# Nanobody mutations against an EFTu/EF1A C-terminal domain protein

The target is the translation elongation factor EFTu/EF1A C-terminal domain-containing protein from the Chryseobacterium group.

Target sequence, possibly a single domain of the protein: MKQPSHFKALINYYSTEKGGLVSPISTGFRAAFQFPFELQTYIGVHIFEEEDLIFPGDSATLDIALINADSFLDKLYTGMDFEISDNSGIIANGIITNVYS

Starting nanobody (VHH), numbered sequentially along the chain: QVQLQESGGGLVQPGSSLRLSCAASGFTFERYRMHWVRQAPGKGPEWVSIITGFLGTTNYATSVKGRFSISRDNPSKTLYLQMNSLRPEDSAVYYCARDQISLDLDSDHVTVTLYRGQGTQVTVSS

Predicted complex (target, then binder):
Amino acid sequence: MKQPSHFKALINYYSTEKGGLVSPISTGFRAAFQFPFELQTYIGVHIFEEEDLIFPGDSATLDIALINADSFLDKLYTGMDFEISDNSGIIANGIITNVYS
Amino acid sequence: QVQLQESGGGLVQPGSSLRLSCAASGFTFERYRMHWVRQAPGKGPEWVSIITGFLGTTNYATSVKGRFSISRDNPSKTLYLQMNSLRPEDSAVYYCARDQISLDLDSDHVTVTLYRGQGTQVTVSS
Repeated sequence: MKQPSHFKALINYYSTEKGGLVSPISTGFRAAFQFPFELQTYIGVHIFEEEDLIFPGDSATLDIALINADSFLDKLYTGMDFEISDNSGIIANGIITNVYS
Repeated sequence: QVQLQESGGGLVQPGSSLRLSCAASGFTFERYRMHWVRQAPGKGPEWVSIITGFLGTTNYATSVKGRFSISRDNPSKTLYLQMNSLRPEDSAVYYCARDQISLDLDSDHVTVTLYRGQGTQVTVSS
């Protein structure tokens, strides 16, 4: 949670019925981030207000911090698409709205 | 049981086109990124192309960019590779593959492995 954010994104979480999230998530939620032009997969930490929840099927704009991604940060850009996965497959898609530098 | 069955390979002349297919079953196809990987005799595996699950975004190895096109049809659970302007160096066994993410939040470690089919042979020769 205390990691500096690398970007802000609009993220669409798939509903439970569509194979997405199975429960609401709170800030600090970690999942795999996969970018279309990058074969490496990174863990991303969701960063938003502590009292807020994101429910299955929600869309939200929030900050992301990638773990162990220093060599990739230069490749981030506004408008970049990505998918978010857990061990059961893709649970969300998103688009970068702002890159922090 | 995850199953991937490739087809459409064959013997063709240089400059020809081929379209490979991969029938998938045993998993929710649209929720996984899909790949093509190839392996020529006496060489290690070479990654060829990827297509994302929901967004359908694609990427290619430099050696095939502009000549090959990956696509998927999620309702029929089928992955395709359109190969144009084939060259002798494209000769290989082509494998359809699904990536599998293993996420370990205790160590902040993520591993991606590939589950591959049996492959289909493509031979480009005069």

All structures and outcomes here are computed predictions, and none comes from an experiment.

## G53K and L105F

Together, G53K in CDR2 and L105F in CDR3 are predicted to impair binding severely. In the starting design, G53 grazes target E83 and I90, while L105 rests against target R30. The variant cannot be placed reliably on the target, so its contacts are unknown. Lysine may need more room than the glycine site offers, but the phenylalanine could also be responsible. The starting sequence remains the working design.

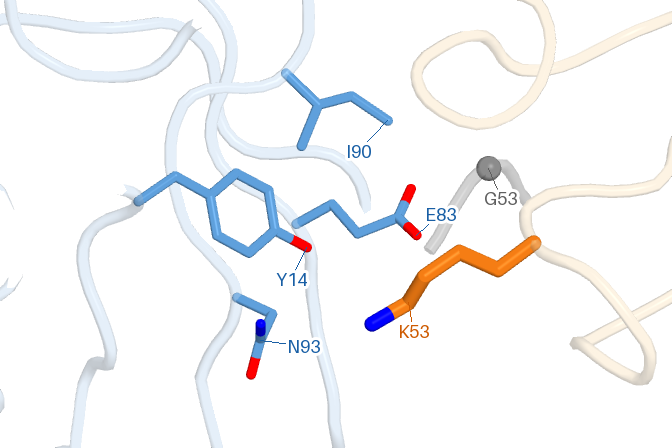
G53K near target Y14, E83, I90 and N93, with the old residue in gray, the new side chain in orange and target residues in blue. In every panel, a dashed line is a polar contact in that particular model; the discussion ignores those that don't recur across predictions.

## R31W and N59W

With R31W in CDR1 and N59W in CDR2, predicted affinity is about the same. Like the arginine, W31 hydrogen bonds to the backbones of target K18 and I90, but its packing shifts from target Y14 to K18 and G19. W59 keeps the asparagine's contact with target F37 and adds P36. Elsewhere, binder F54 gains target K18, while binder T57 and I101 lose target P36 and A32, respectively. These gains and losses may cancel, and neither mutation is kept.

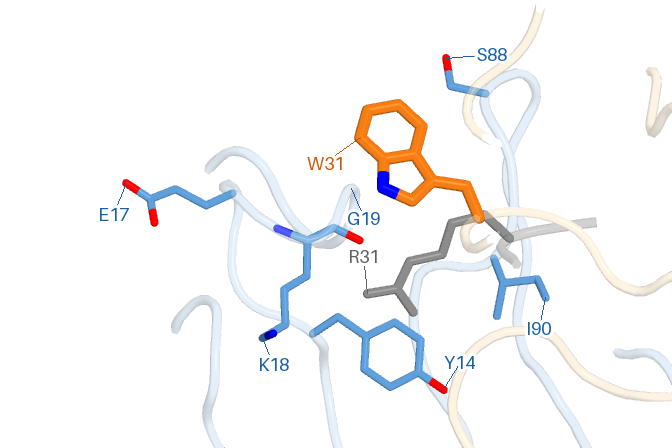
R31W beside target Y14, K18, G19 and I90.

## N59D and L103V

The predicted effect of N59D in CDR2 with L103V in CDR3 is negative. In the working design, N59 lies against target F37, and L103 packs against target A31 and I43 while its backbone bonds to target N87. No dependable bound structure emerges for the variant. Valine may be too short for the leucine's nonpolar partners, or a charge may sit poorly beside target F37. Both mutations are dropped.

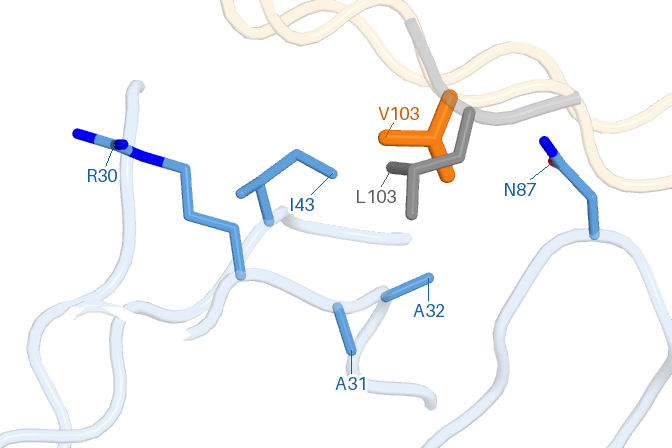
L103V among target A31, A32, I43 and N87.

## D108W and V110Y

Predicted affinity is much lower with the CDR3 pair D108W and V110Y. D108 forms a salt bridge with target R30 and touches I67, and V110 sits on target T41, Y42 and I43. Tryptophan cannot supply that salt bridge, and two large rings may crowd the surface, although the variant's placement is too uncertain to show this. The working design is unchanged.

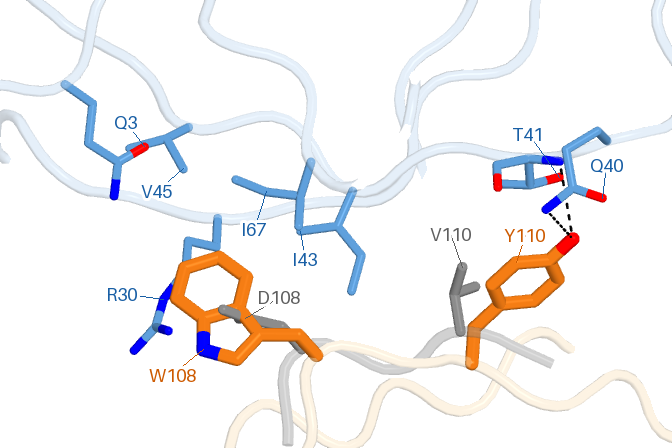
D108W and V110Y with target R30, T41, I43 and I67.

## G53H and F54L

The adjacent CDR2 mutations G53H and F54L are predicted to impair binding. Before the change, G53 lies close to target E83 and I90, and F54 packs against target Y14 while its backbone bonds to E83. The variant has no trustworthy pose. A histidine in place of glycine might displace this stretch of backbone, but its effect cannot be separated from the leucine's. Neither is carried forward.

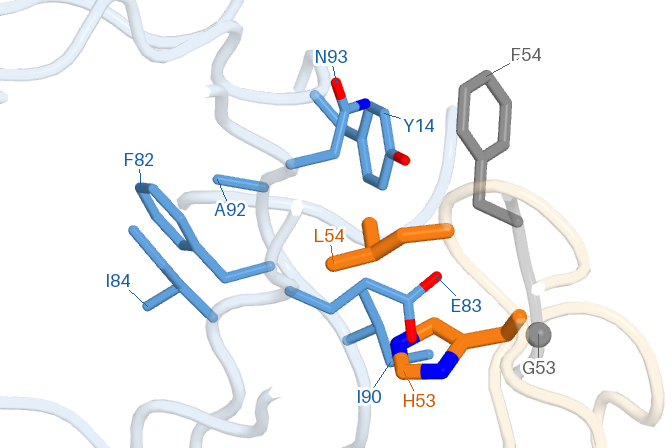
G53H and F54L, laid onto the earlier design's pose, near target Y14, E83, I90 and N93.

## G53H and L103H

Pairing G53H with L103H in CDR3 has a strongly negative predicted effect, and the pair is discarded. L103H puts a polar ring where leucine meets the nonpolar target residues A31 and I43, and G53H again adds bulk near target E83 and I90. Either could disrupt the fit, but there is no reliable complex from which to read new contacts.

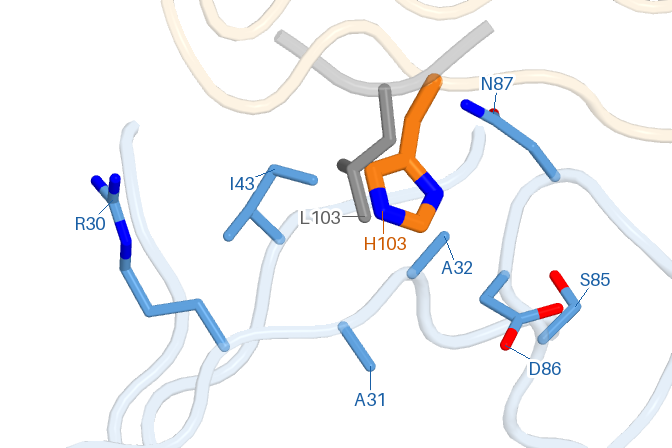
L103H near target A31, I43, D86 and N87.

## R31K

On its own, R31K in CDR1 is predicted to improve binding. The arginine packs against target Y14 and bonds to the backbone of K18. Lysine instead bonds to the backbones of target G19 and S88 and to the S88 side chain, and it packs against target G19 and G89. The backbone bond to target I90 persists, while binder T57 loses target P36. Because the charge is unchanged, the gain plausibly comes from how lysine fits between these target loops. This variant becomes the working design.

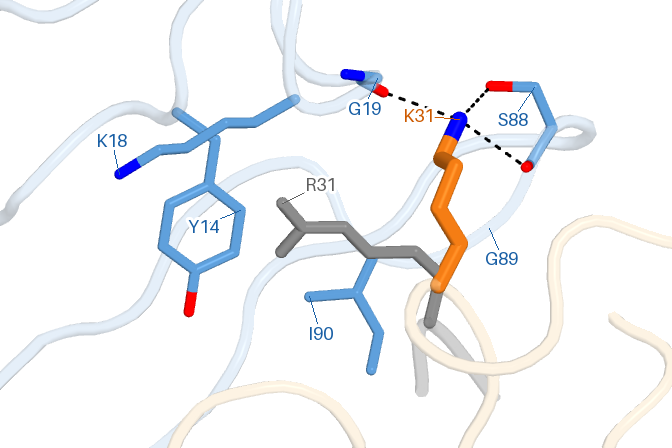
R31K with target Y14, K18, G19, S88, G89 and I90.

## L105W and V110Q

L105W and V110Q, both in CDR3, lower predicted affinity sharply and are not kept. In the working design, L105 leans on target R30, and V110 covers target T41, Y42 and I43. How the variant would dock is unresolved. Glutamine is longer and more polar than valine and may suit that patch less well, or tryptophan may be too bulky beside target R30.

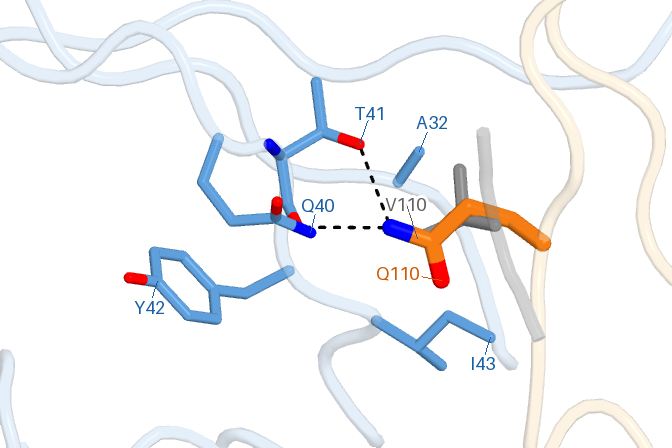
V110Q next to target T41, Y42 and I43.

## I101R and V110N

The CDR3 mutations I101R and V110N are predicted to impair binding greatly. I101 contacts target A32, and V110 contacts the target stretch from T41 to I43. Both mutations replace a branched hydrocarbon with a group that is costly to remove from water. That is a possible explanation only, as the variant yields no credible interface. The working design stays as it is.

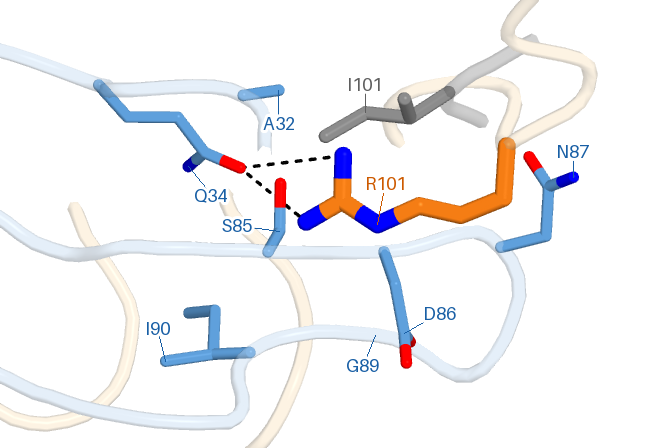
I101R near target A32, Q34, S85 and N87.

## K31T and I101D

For K31T in CDR1 with I101D in CDR3, the predicted effect is strongly negative. Threonine is probably too short to reproduce the lysine's bonds to target G19 and S88, and aspartate brings a charge to the nonpolar contact with target A32. The variant's binding geometry is uncertain, so neither explanation can be checked. The working design retains K31 and I101.

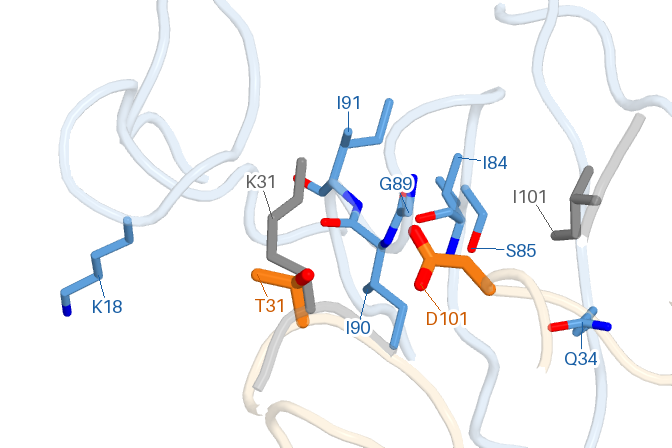
K31T and I101D, superimposed on the earlier design's pose, with target K18, Q34, S85, G89 and I90.

## D108G

Predicted affinity is lower with D108G alone. This CDR3 position gives up its salt bridge to target R30 and its packing against I67, and the glycine makes a backbone hydrogen bond to target N68 instead. Farther away, binder K31 loses its packing against target G19, and binder F54 loses target I90. The isolated change suggests that an acidic side chain facing target R30 is worth more than the replacement bond. D108 stays.

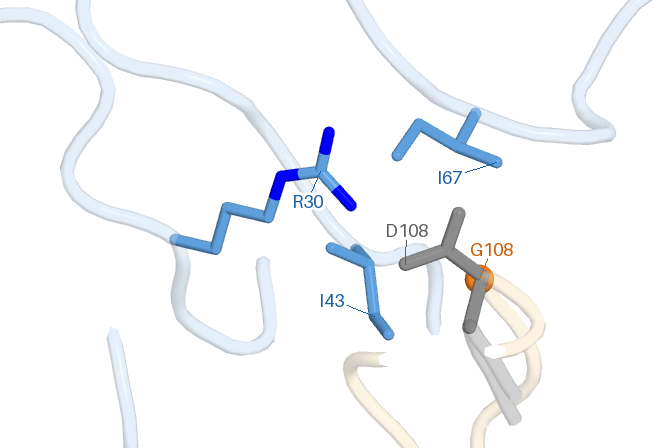
D108G beside target R30, I43 and I67.

## S102T

S102T in CDR3 leaves predicted affinity essentially unchanged. Serine and threonine both only brush target N87, so the extra methyl group appears to have little to engage. The backbone of binder L105 gains a hydrogen bond to target R30, while binder D99 loses its bond to target Q34. The mutation is not adopted.

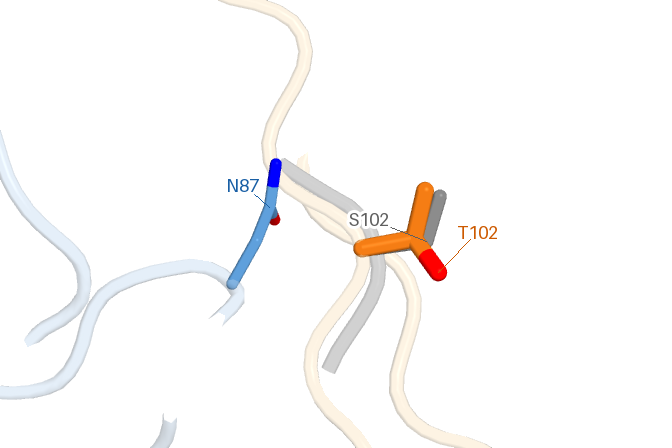
S102T next to target N87.

## T52S and D99E

T52S in CDR2 and D99E in CDR3 are together predicted to improve binding. T52 packs against target E83, which the smaller serine scarcely reaches. E99 keeps the aspartate's hydrogen bond to target Q34 with a longer side chain. Around them, binder L55 gains target F82, binder T57 regains target P36, and binder Q100 bonds to the backbone of target N87, although binder V110 loses target Y42. Both loops may settle more favorably, but the benefit cannot be assigned to either mutation. Both join R31K in the working design.

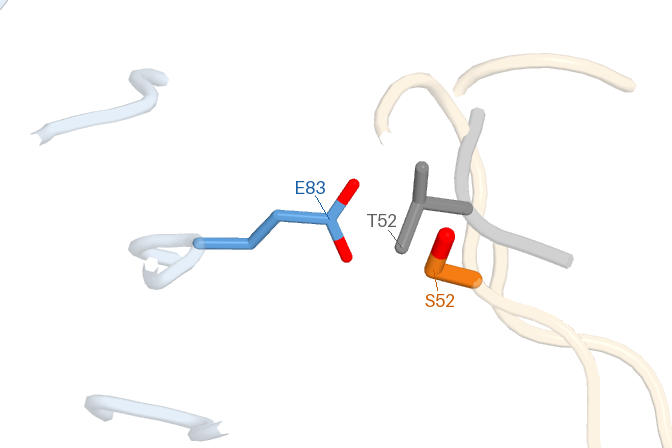
T52S next to target E83.

## K31G and H109R

The predicted effect of K31G in CDR1 with H109R in CDR3 is negative. Glycine preserves the backbone bond to target I90 but loses the lysine's contacts with target G19, S88 and G89. Binder position 109 makes only glancing contact with target I43 as either histidine or arginine. The contacts point toward the missing lysine side chain, though the variant does not isolate it. Neither mutation is retained.

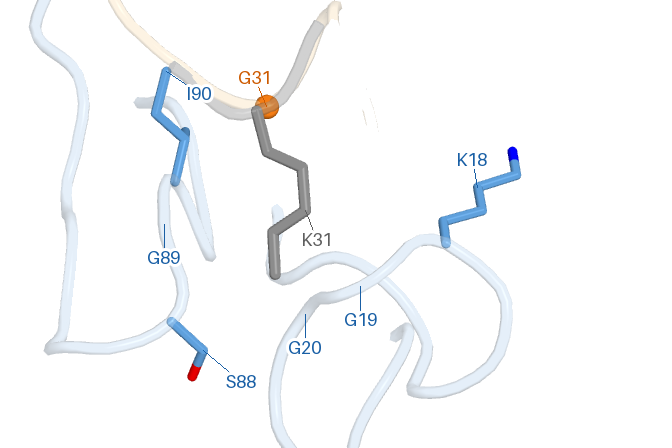
K31G among target G19, S88, G89 and I90.

## F54R and S102T

Combining F54R in CDR2 with S102T in CDR3 has a roughly neutral predicted effect. R54 keeps the phenylalanine's packing against target Y14 and its backbone bond to E83, and it trades contact with target I90 for a hydrogen bond to the K18 backbone. T102 remains marginal at target N87, and binder L55 loses its backbone bond to target E83. An aromatic ring thus seems dispensable at binder position 54. The working design does not change.

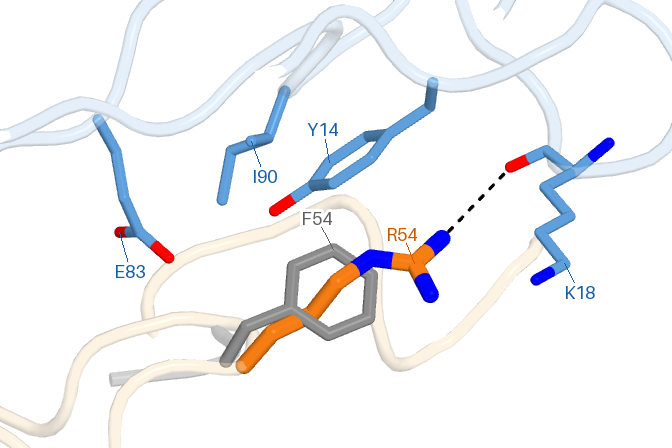
F54R with target Y14, K18, E83 and I90.

## K31R and F54G

Predicted affinity is higher with K31R in CDR1 and F54G in CDR2. G54 keeps the backbone bond to target E83 but gives up the ring's contacts with target Y14 and I90, and binder L55 loses its own backbone bond to E83. R31 leaves target S88 and G89, packs against target Y14, K18 and G19, and bonds to the backbones of K18 and I90.

Lysine is favored over arginine in the earlier comparison with F54 present, so the preference at position 31 may depend on its surroundings. Removing the ring could give arginine more room at target Y14, but F54G is never tested alone. Both mutations enter the working design.

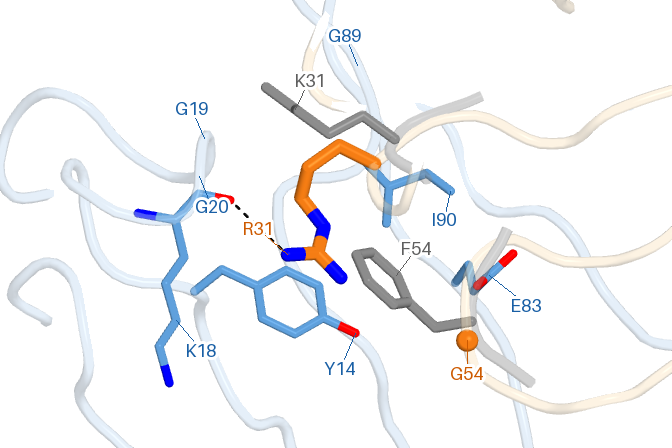
K31R and F54G with target Y14, K18, G19, E83 and I90.

## Y32Q and S52T

Y32Q in CDR1 with S52T in CDR2 is predicted to impair binding severely. Y32 packs against target S88 and G89 and bonds to the S88 backbone, whereas glutamine merely skims target I90. T52 makes no lasting target contact, where serine lightly touches E83. Binder R31 also loses its packing against target G19 and its backbone bond to I90, and binder L55 loses target F82. The tyrosine may help hold CDR1 in place, although S52T could share the blame. Both mutations are dropped.

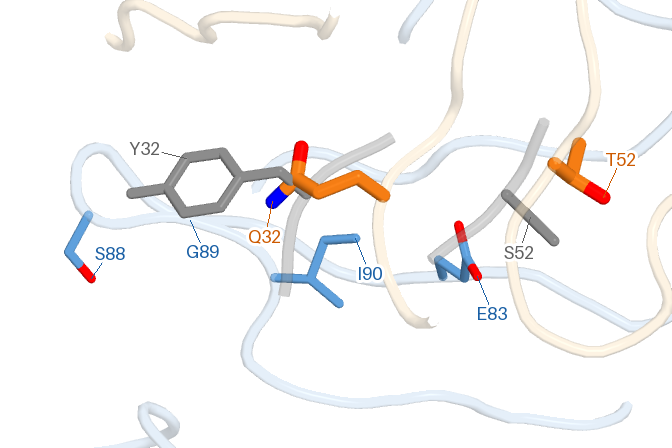
Y32Q and S52T near target E83, S88, G89 and I90.

## G54L and T57M

With the CDR2 mutations G54L and T57M, predicted affinity is much lower. L54 keeps the backbone bond to target E83 and adds packing against Y14, while M57 extends the threonine's contact with target P36 to F35 and E83. Binder L55 gains a backbone bond to target E83 as binder G53 loses its own, and R31 no longer packs against target K18 and G19. Leucine may compete with R31 for space, but the contacts do not explain so large a drop. The pair is not kept.

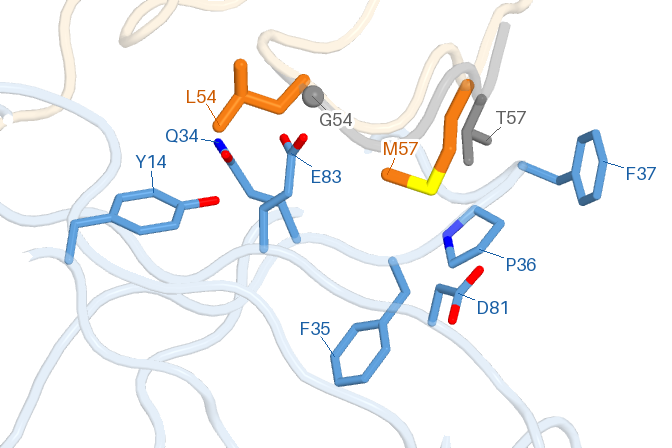
G54L and T57M with target Y14, F35, P36 and E83.

## The final design: T52S, F54G and D99E

The best design overall is the variant made by K31R and F54G. Since position 31 has returned to arginine, it differs from the start only by T52S, F54G and D99E. Its predicted affinity is much higher than the starting design's, and its interface is modelled with confidence.

Final sequence: QVQLQESGGGLVQPGSSLRLSCAASGFTFERYRMHWVRQAPGKGPEWVSIISGGLGTTNYATSVKGRFSISRDNPSKTLYLQMNSLRPEDSAVYYCAREQISLDLDSDHVTVTLYRGQGTQVTVSS

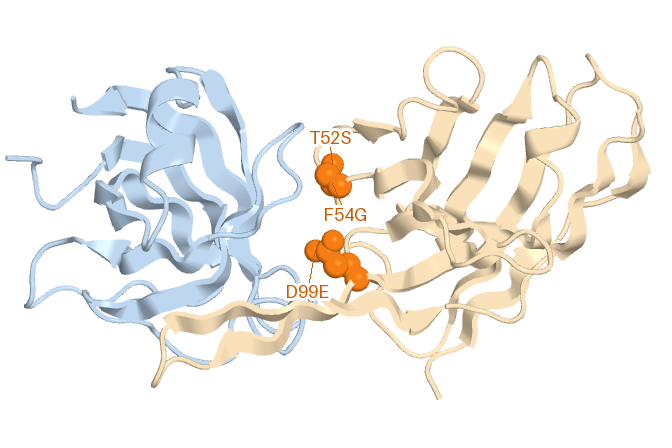
The whole final complex, with the target in pale blue, the binder in pale orange and the side chains that differ from the start as orange spheres.

## What the predictions favor against this target

In CDR1, the predictions favor a long side chain at position 31 that reaches the target loop at K18 and G19: lysine alongside F54, or arginine alongside G54. They also favor tyrosine at 32, against target S88 and G89. In CDR2, the favored combination is small, with S52, G53 and G54. The glycine backbones bond to target E83, while binder L55 packs against target D81, F82, E83 and N93, and binder T57 meets target P36.

In CDR3, the preferred residues are glutamate at 99 facing target Q34, aspartate at 108 facing target R30, and aliphatic side chains at 101, 103, 105 and 110, near target R30 to A32, T41 and I43. Binder R33 and framework W47 contact target Q34 and L39, respectively, but no variant tests them.

The clearest single change to avoid is removing the D108 side chain. The predictions also disfavor variants with bulk at 53, a short residue at 31, glutamine at 32, L54 together with M57, or polar or aromatic replacements for the CDR3 aliphatic residues. Those warnings come from paired mutations, so they are less certain for any one position.